# A nanobody against a Flavobacteriaceae DUF2147 protein

A lysine on a loop, flanked by an aspartate and an asparagine, marks this site on a DUF2147 domain-containing protein from Flavobacteriaceae. Beside it lie strands rich in tyrosine. All structures and outcomes here are computed, and none has been confirmed by experiment.

Target: MKQLLLTFLCLITLISCAQNNDEIVGTWTVKNQYYEAEYEVVEYKGKFFGKIHYYNDGKNEYKGNNEKKDYFLTDVEKKGKKYINGKMYLPGGSYYEVIFTLKNKDKLEALMTVEGQPYKETWKRKKKK

Starting nanobody: QVQLVQSGGGLVQAGGSLRLSCAASVRISDFAYMGWYRQAPGKQRELVADITVYGKTDYADSGKGRFTISRDNAKNTVYLQMNRLKPEDTAVYYCHARYWGSPGLEAWGQGTQVTVSS

Predicted complex (target, then binder):
């Protein structure tokens, strides 16, 4: 009976460990008067990366390639409640420096540096269904 | 701040041609698109032409077939070639650029007068 309980607890802990995802991981949307987009944040080797599912600013439309390994957002590191050191690449090869803050489970604040000036926008978690 | 420095323009007789230039202080590949607007006396500013980072062009009806927008990434410059100019093309022409995915970040050139005499 003791050995069955210990084995059961180890299985539960292994299952629990296998299901932990950082809260930044997931699909996020942004929509404002200038553009709309859908991004996917993933974790790889302890850092976070982002793919573009969709982007449209009225002049450019981009739909993601789900087989592509090129990330527009790279090298994001969690540090406490913030996600720092992110590089948000543009098609021309330059990047915005970006810091993320989870305001809650469904709101991700992006603080970007564009030509030395900070600006913020909110990404909203895309719900299933 | 990004600087868009315009050159070209001036006085030309009807039927003539002008080439406007707009040089950016950053790589123009960092913009989602660039273009030209114009404003005649007593009128609202209107789009003339724009061009995306990928080279897709769009033209207002007033200049379609006479105006050509182009870009040179190596020189960080966008051009507006204006042919067969008419007196109604008289306006101040403004270069414009918009950044990717930013909440309304854009840049404007200082303006260049184009005057077409009959």

Numbering is sequential along each chain, without an antibody scheme. The binder's CDR2 meets that lysine, target K59, while CDR3 lies across the tyrosines. Each variant is built on the best design so far and compared with it.

## Y54W/G104D

Binder Y54 rests on target P91, and binder G104 grazes target Y34. Would Y54W/G104D hold the target more firmly?

No, less firmly, the prediction says. No reliable pose emerges, so the contacts cannot explain the loss.

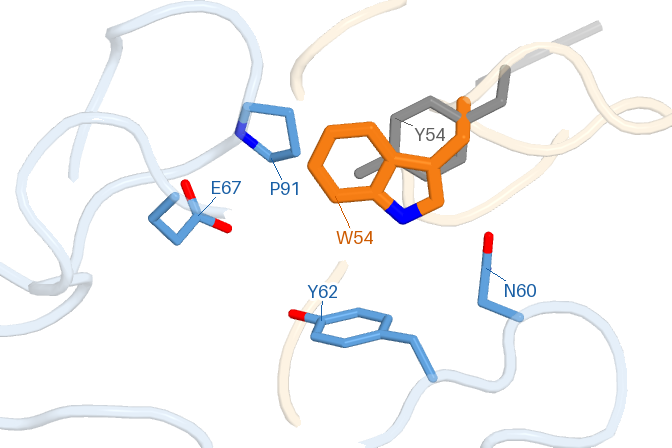
Y54W near target N60, Y62, E67 and P91, with the old side chain gray, the new one orange and target residues blue. The close-ups each come from a single predicted structure, whose polar contacts are dashed; the description keeps to bonds found in a majority of the models.

## Y54N/R98I

Binder Y54 lies against target P91, and binder R98 against target Y34. Does Y54N/R98I bring stronger binding?

No, predicted binding is about the same, and the starting design stays. Neither new residue keeps a steady contact, while binder P103 picks up target Y34. Both original contacts therefore seem dispensable.

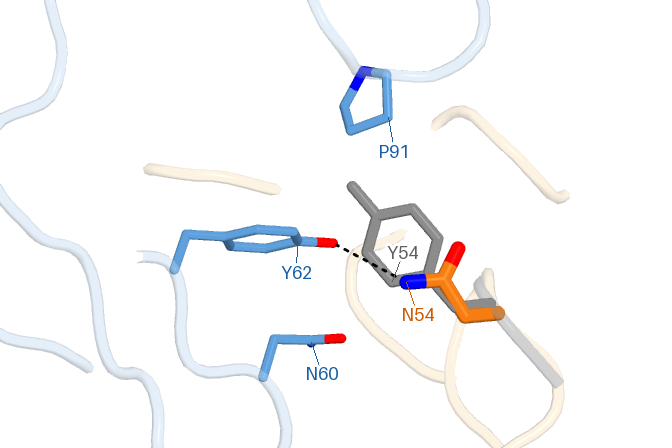
Y54N near target N60, Y62 and P91.

## D58Q/L105I

Binder D58 forms a salt bridge with target K59, and binder L105 packs against target V114 and Y119. Is D58Q/L105I worse at binding?

No, the predictions are comparable, and neither substitution is kept. Isoleucine preserves both hydrophobic contacts. Glutamine only brushes the lysine, but binder D50 may supply enough negative charge alone.

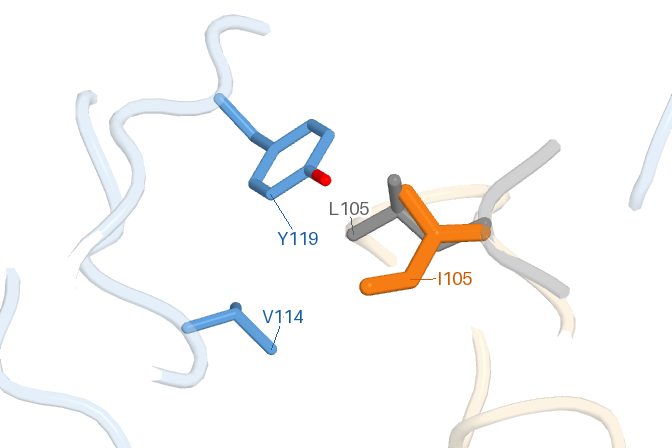
L105I beside target V114 and Y119.

## Y99S/L105I

Binder Y99 leans on target V114 and E115, and binder L105 on target V114 and Y119. Would Y99S/L105I grip more firmly?

No, the modelled grip is looser, and the pose is uncertain. L105I was tolerated in the previous pairing, so suspicion falls on losing the aromatic ring at 99.

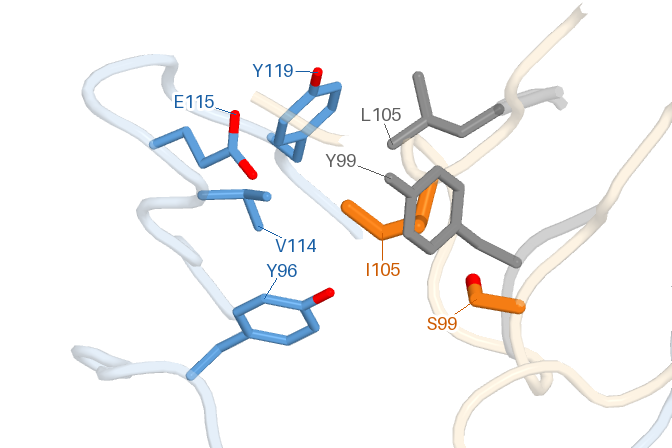
Y99S/L105I near target Y96, V114, E115 and Y119.

## A32S/S102A

Binder A32 hydrogen-bonds to target N60 through its backbone, and binder S102 skims target Y35. Does A32S/S102A strengthen binding?

Yes, stronger binding is predicted, and both substitutions carry forward. Serine keeps the backbone bond and adds side-chain bonds to target D57 and N60, while A102 lightly touches target Y35 and Y96. A small hydroxyl between two polar partners plausibly explains the gain, though the alanine may contribute.

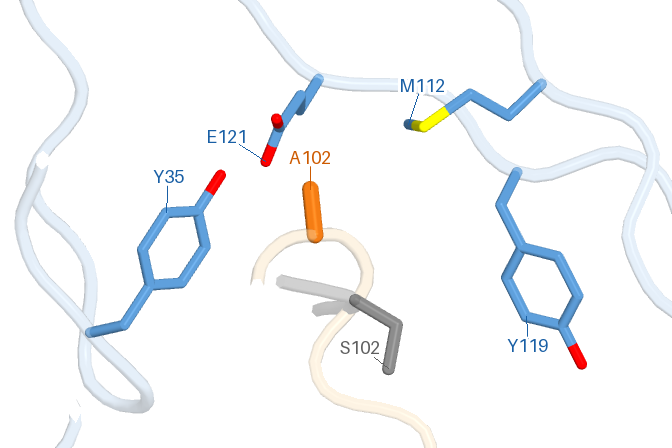
S102A near target Y35, M112, Y119 and E121.

## S29K/S32N

Binder S29 grazes target P91 and G92, while binder S32 bonds to target D57 and N60. Is S29K/S32N the poorer binder?

Yes, far poorer in the prediction, with no dependable pose. Asparagine may be too large for the serine's niche, but the lysine could also be responsible.

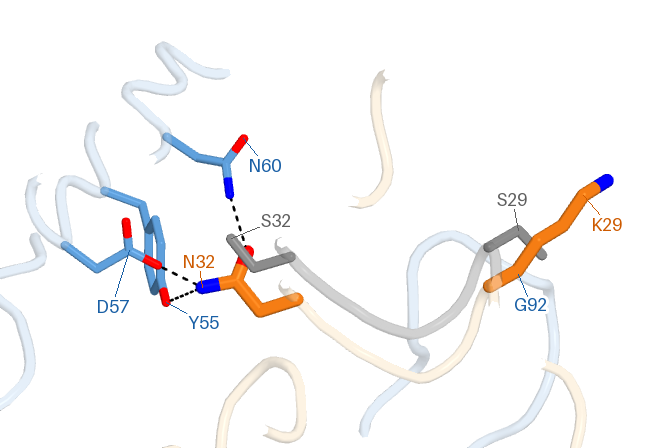
S29K/S32N near target Y55, D57, N60 and G92.

## D30V/Y99W

Binder D30 packs against target L90 and hydrogen-bonds to target S94. In the current model, binder Y99 only brushes target Y96 and E115. Would D30V/Y99W hold on more firmly?

No, a weaker hold is expected. Tryptophan packs against target Y96, V114 and E115, and valine keeps L90 but cannot bond to S94. The extra packing may not repay that lost bond.

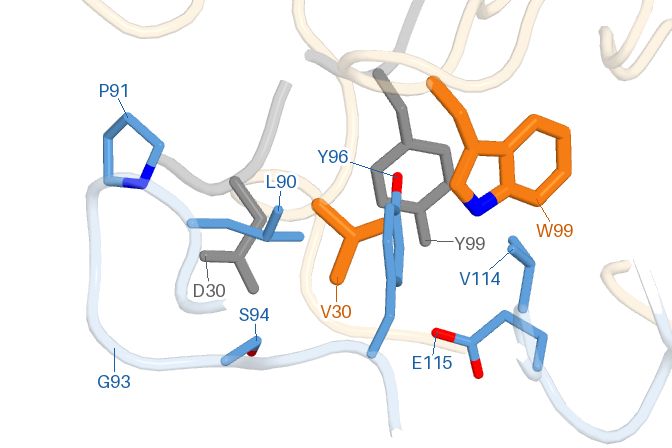
D30V/Y99W among target L90, S94, Y96, V114 and E115.

## D30T/W100H

Binder D30 contacts target L90 and S94, and binder W100 spans target Y55, N60, L90 and P91. Does D30T/W100H improve binding?

No, predicted binding weakens. Threonine loses the bond to target S94. Histidine has a backbone bond to target Y96 but no longer packs against Y55 or N60, suggesting that its ring is too small to bridge the site.

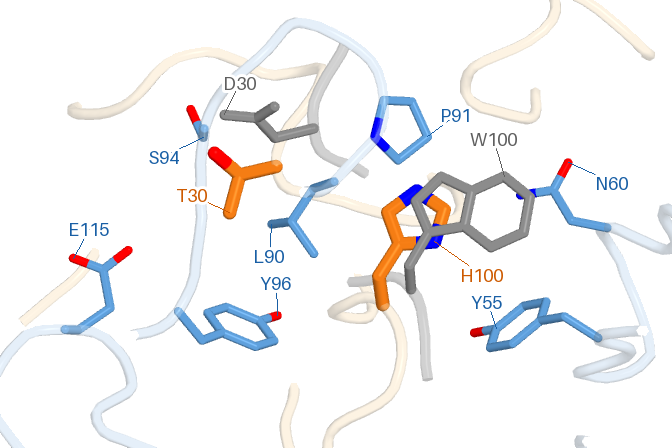
D30T/W100H among target Y55, N60, L90, P91 and S94.

## T52H/L105N

Binder T52 sits against target K59 and N60, and binder L105 against target V114 and Y119. Is T52H/L105N worse at binding?

Yes, it is predicted to be much worse, and it has no trustworthy pose. Histidine could crowd the lysine's loop, and a polar amide probably suits the hydrophobic patch poorly.

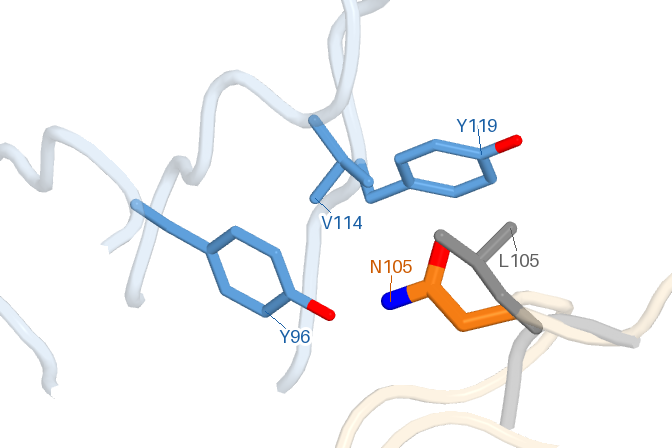
L105N near target Y96, V114 and Y119.

## D30E/Y33N

Binder D30 touches target L90 and bonds to target S94, while binder Y33 lies against target K59. Would D30E/Y33N attach more firmly?

No, less firmly in the model. Glutamate retains the S94 bond but sits near a like charge, target E115. Asparagine still touches K59, and binder R98 trades target Y34 for a salt bridge with D57. Repulsion or the missing ring may be the cost, but the contacts do not settle it.

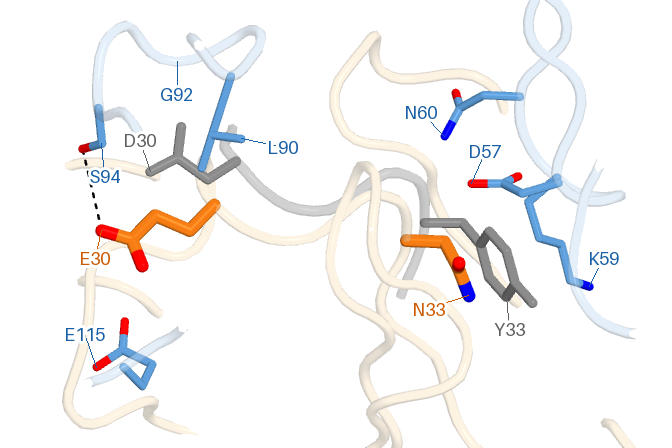
D30E/Y33N near target D57, K59, L90, S94 and E115.

## G101A/P103G

The backbone of binder G101 bonds to target Y55, and binder P103 rests on target Y119. Does G101A/P103G give stronger binding?

Yes, computed binding is stronger, and both substitutions join A32S/S102A. A101 packs against target Y35 and makes backbone bonds to Y35 and Y55. G103 gains a backbone bond to target Y119, and binder A102 now reaches target V114. Removing proline's constraint may let the loop settle closer, although neither substitution is tested alone.

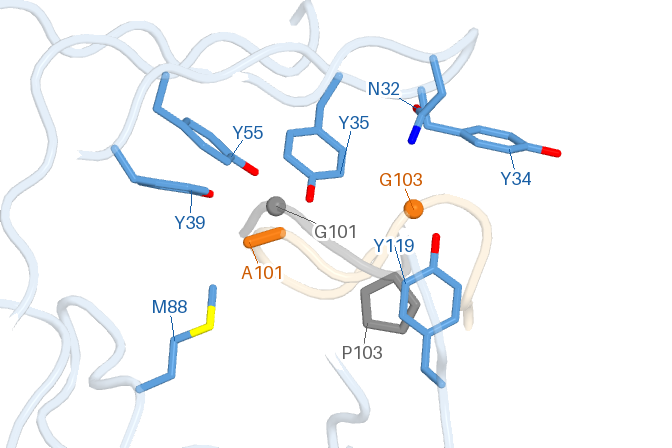
G101A/P103G among target Y34, Y35, Y55 and Y119.

## Y33L/W100K

Binder Y33 lies against target K59. Binder W100 packs against target Y55, N60, L90 and P91, with a backbone bond to Y96. Is Y33L/W100K the weaker binder?

Yes, far weaker by prediction, and the pose is unresolved. Two aromatic rings go at once, and a flexible, charged lysine is probably a poor replacement for tryptophan's broad face.

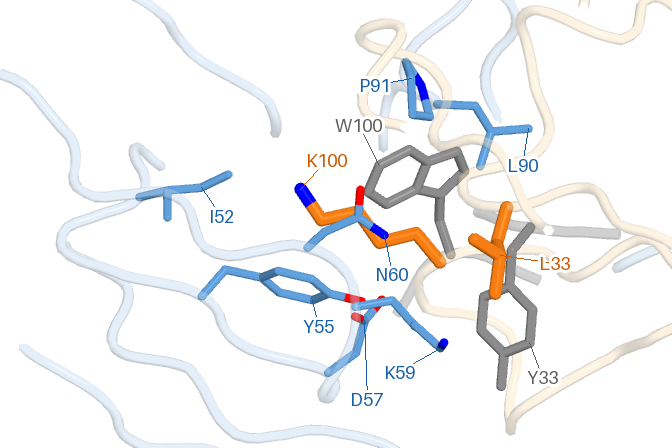
Y33L/W100K near target Y55, K59, N60, L90 and P91.

## Y33K/Y99F

Binder Y33 contacts target K59, and binder Y99 contacts target V114 and E115. Would Y33K/Y99F hold more tightly?

No, the predicted hold loosens. Phenylalanine keeps both contacts, but the new lysine hardly reaches target K59, and binder S32 loses its bonds to target D57 and N60. A positive charge beside K59 may unsettle this region.

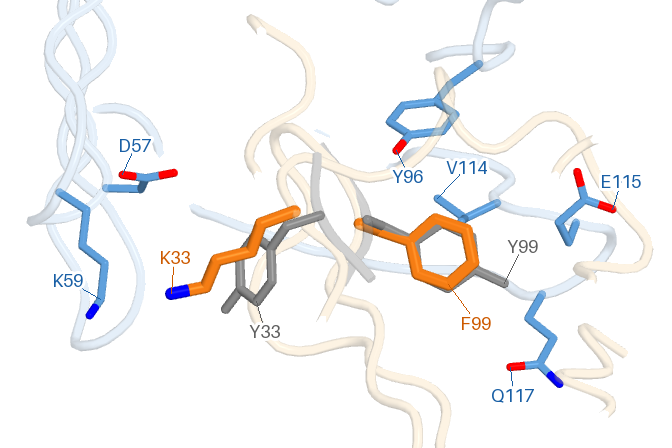
Y33K/Y99F near target D57, K59, V114 and E115.

## S32N/G103I

Binder S32 bonds to target D57 and N60, and the backbone of binder G103 to target Y119. Does S32N/G103I bring stronger binding?

No, modelled binding falls sharply, and no credible pose appears. Both variants carrying S32N fare badly, which implicates it, though a branched isoleucine could also obstruct the CDR3 loop.

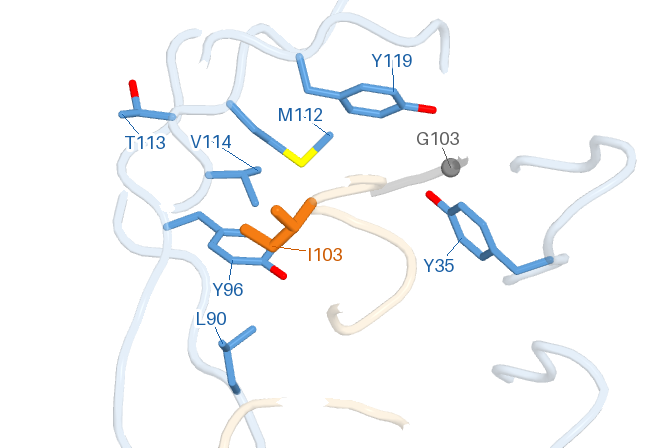
G103I laid onto the earlier design's pose, near target Y35, Y96, M112 and Y119.

## Y33N/D50S

Binder Y33 and D50 both pack against target K59, and D50 also forms a salt bridge with it. Is Y33N/D50S worse at binding?

Yes, it is predicted to be worse. Asparagine still touches the lysine and serine hydrogen-bonds to it. These neutral groups probably offer less than an aromatic ring along its chain and an acid at its tip.

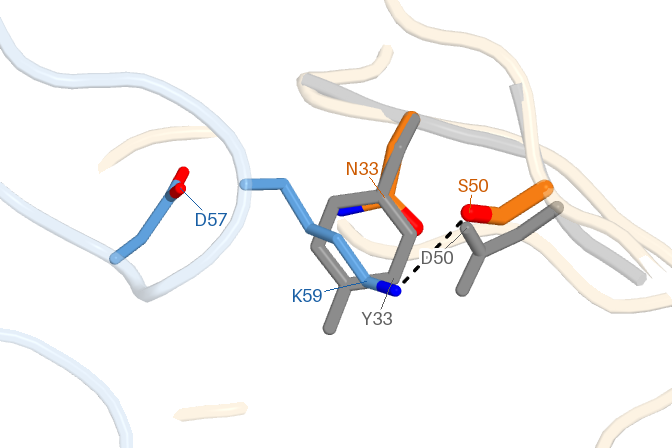
Y33N/D50S beside target D57 and K59.

## S32A/Y33S

Binder S32 bonds to target D57 and N60, and binder Y33 covers target K59. Would S32A/Y33S grip more firmly?

No, a looser grip is computed. Alanine keeps only the backbone bond to target N60, and S33 makes no lasting contact. New bonds from CDR1 to target G92 apparently fail to compensate.

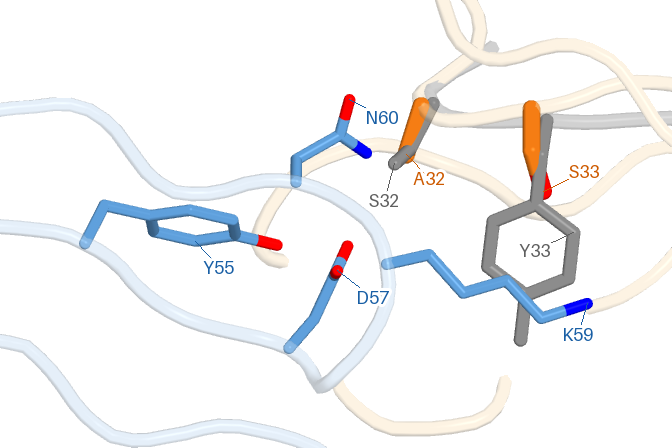
S32A/Y33S near target Y55, D57, K59 and N60.

## S32T/G103S

Binder S32 bonds to target D57 and N60, and binder G103 to target Y119. Does S32T/G103S strengthen binding?

No, predicted binding weakens. Yet threonine keeps the bonds, and S103 adds side-chain bonds to target N32, Y119 and E121. The contacts do not explain the loss, though crowding or the cost of burying polar groups might.

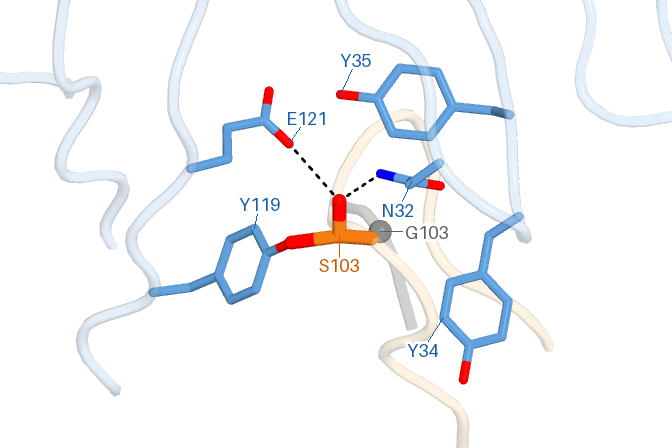
G103S among target N32, Y35, Y119 and E121.

## S29F/L105V

Binder S29 skims target G92, and binder L105 packs against target V114 and Y119. Is S29F/L105V the poorer binder?

No, the two are comparable in the prediction, and neither substitution is kept. Phenylalanine packs against target G92, while valine keeps only Y119. A small gain may offset a small loss.

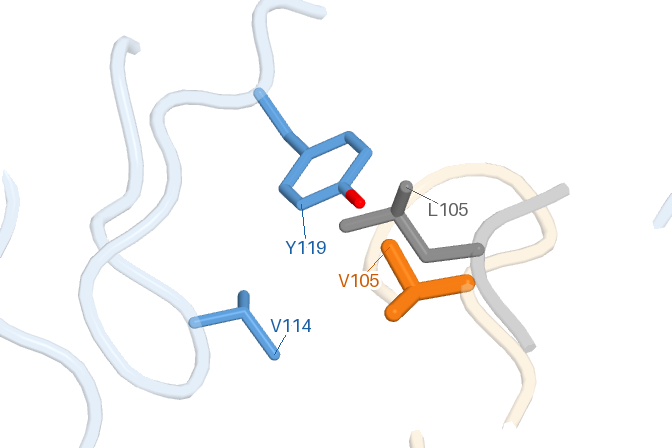
L105V beside target V114 and Y119.

## What this target wants from a binder

The best design overall is A32S/G101A/S102A/P103G. It is predicted to bind far better than the starting nanobody, with moderate confidence in the modelled interface.

Final nanobody: QVQLVQSGGGLVQAGGSLRLSCAASVRISDFSYMGWYRQAPGKQRELVADITVYGKTDYADSGKGRFTISRDNAKNTVYLQMNRLKPEDTAVYYCHARYWAAGGLEAWGQGTQVTVSS

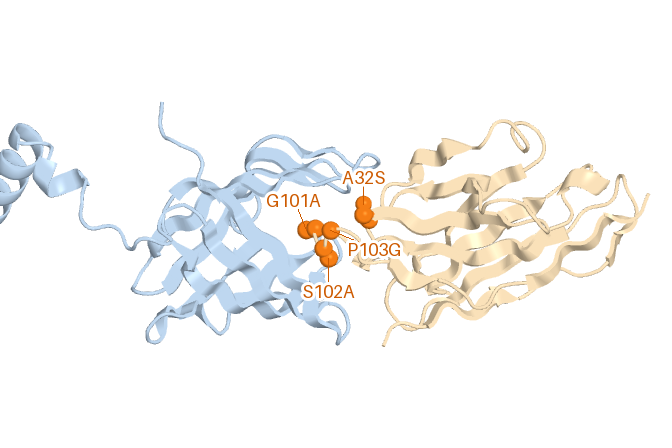
The final complex, with the target pale blue, the binder pale orange and side chains that differ from the start as orange spheres.

Because the substitutions come in pairs, preferences at single positions remain inferences. Around target K59, the predictions favor binder Y33, T52 and an acid at 50, with a small serine at 32 bonding to target D57 and N60. They also favor binder D30 beside target S94.

In CDR3, the predictions favor tryptophan at 100 across target Y55, N60, L90 and P91, and tyrosine at 99 against target V114 and E115. Small residues at 101 to 103 appear to let the backbone bond to the target's tyrosines. Position 105 suits an aliphatic side chain near target V114 and Y119. Binder positions 29, 54, 58 and 98 tolerate some change.

The predictions argue against enlarging binder residue 32 or 103, replacing the rings at 33 and 100, or putting small polar residues at 99 or 105. Extra hydrogen bonds alone do not guarantee better predicted binding.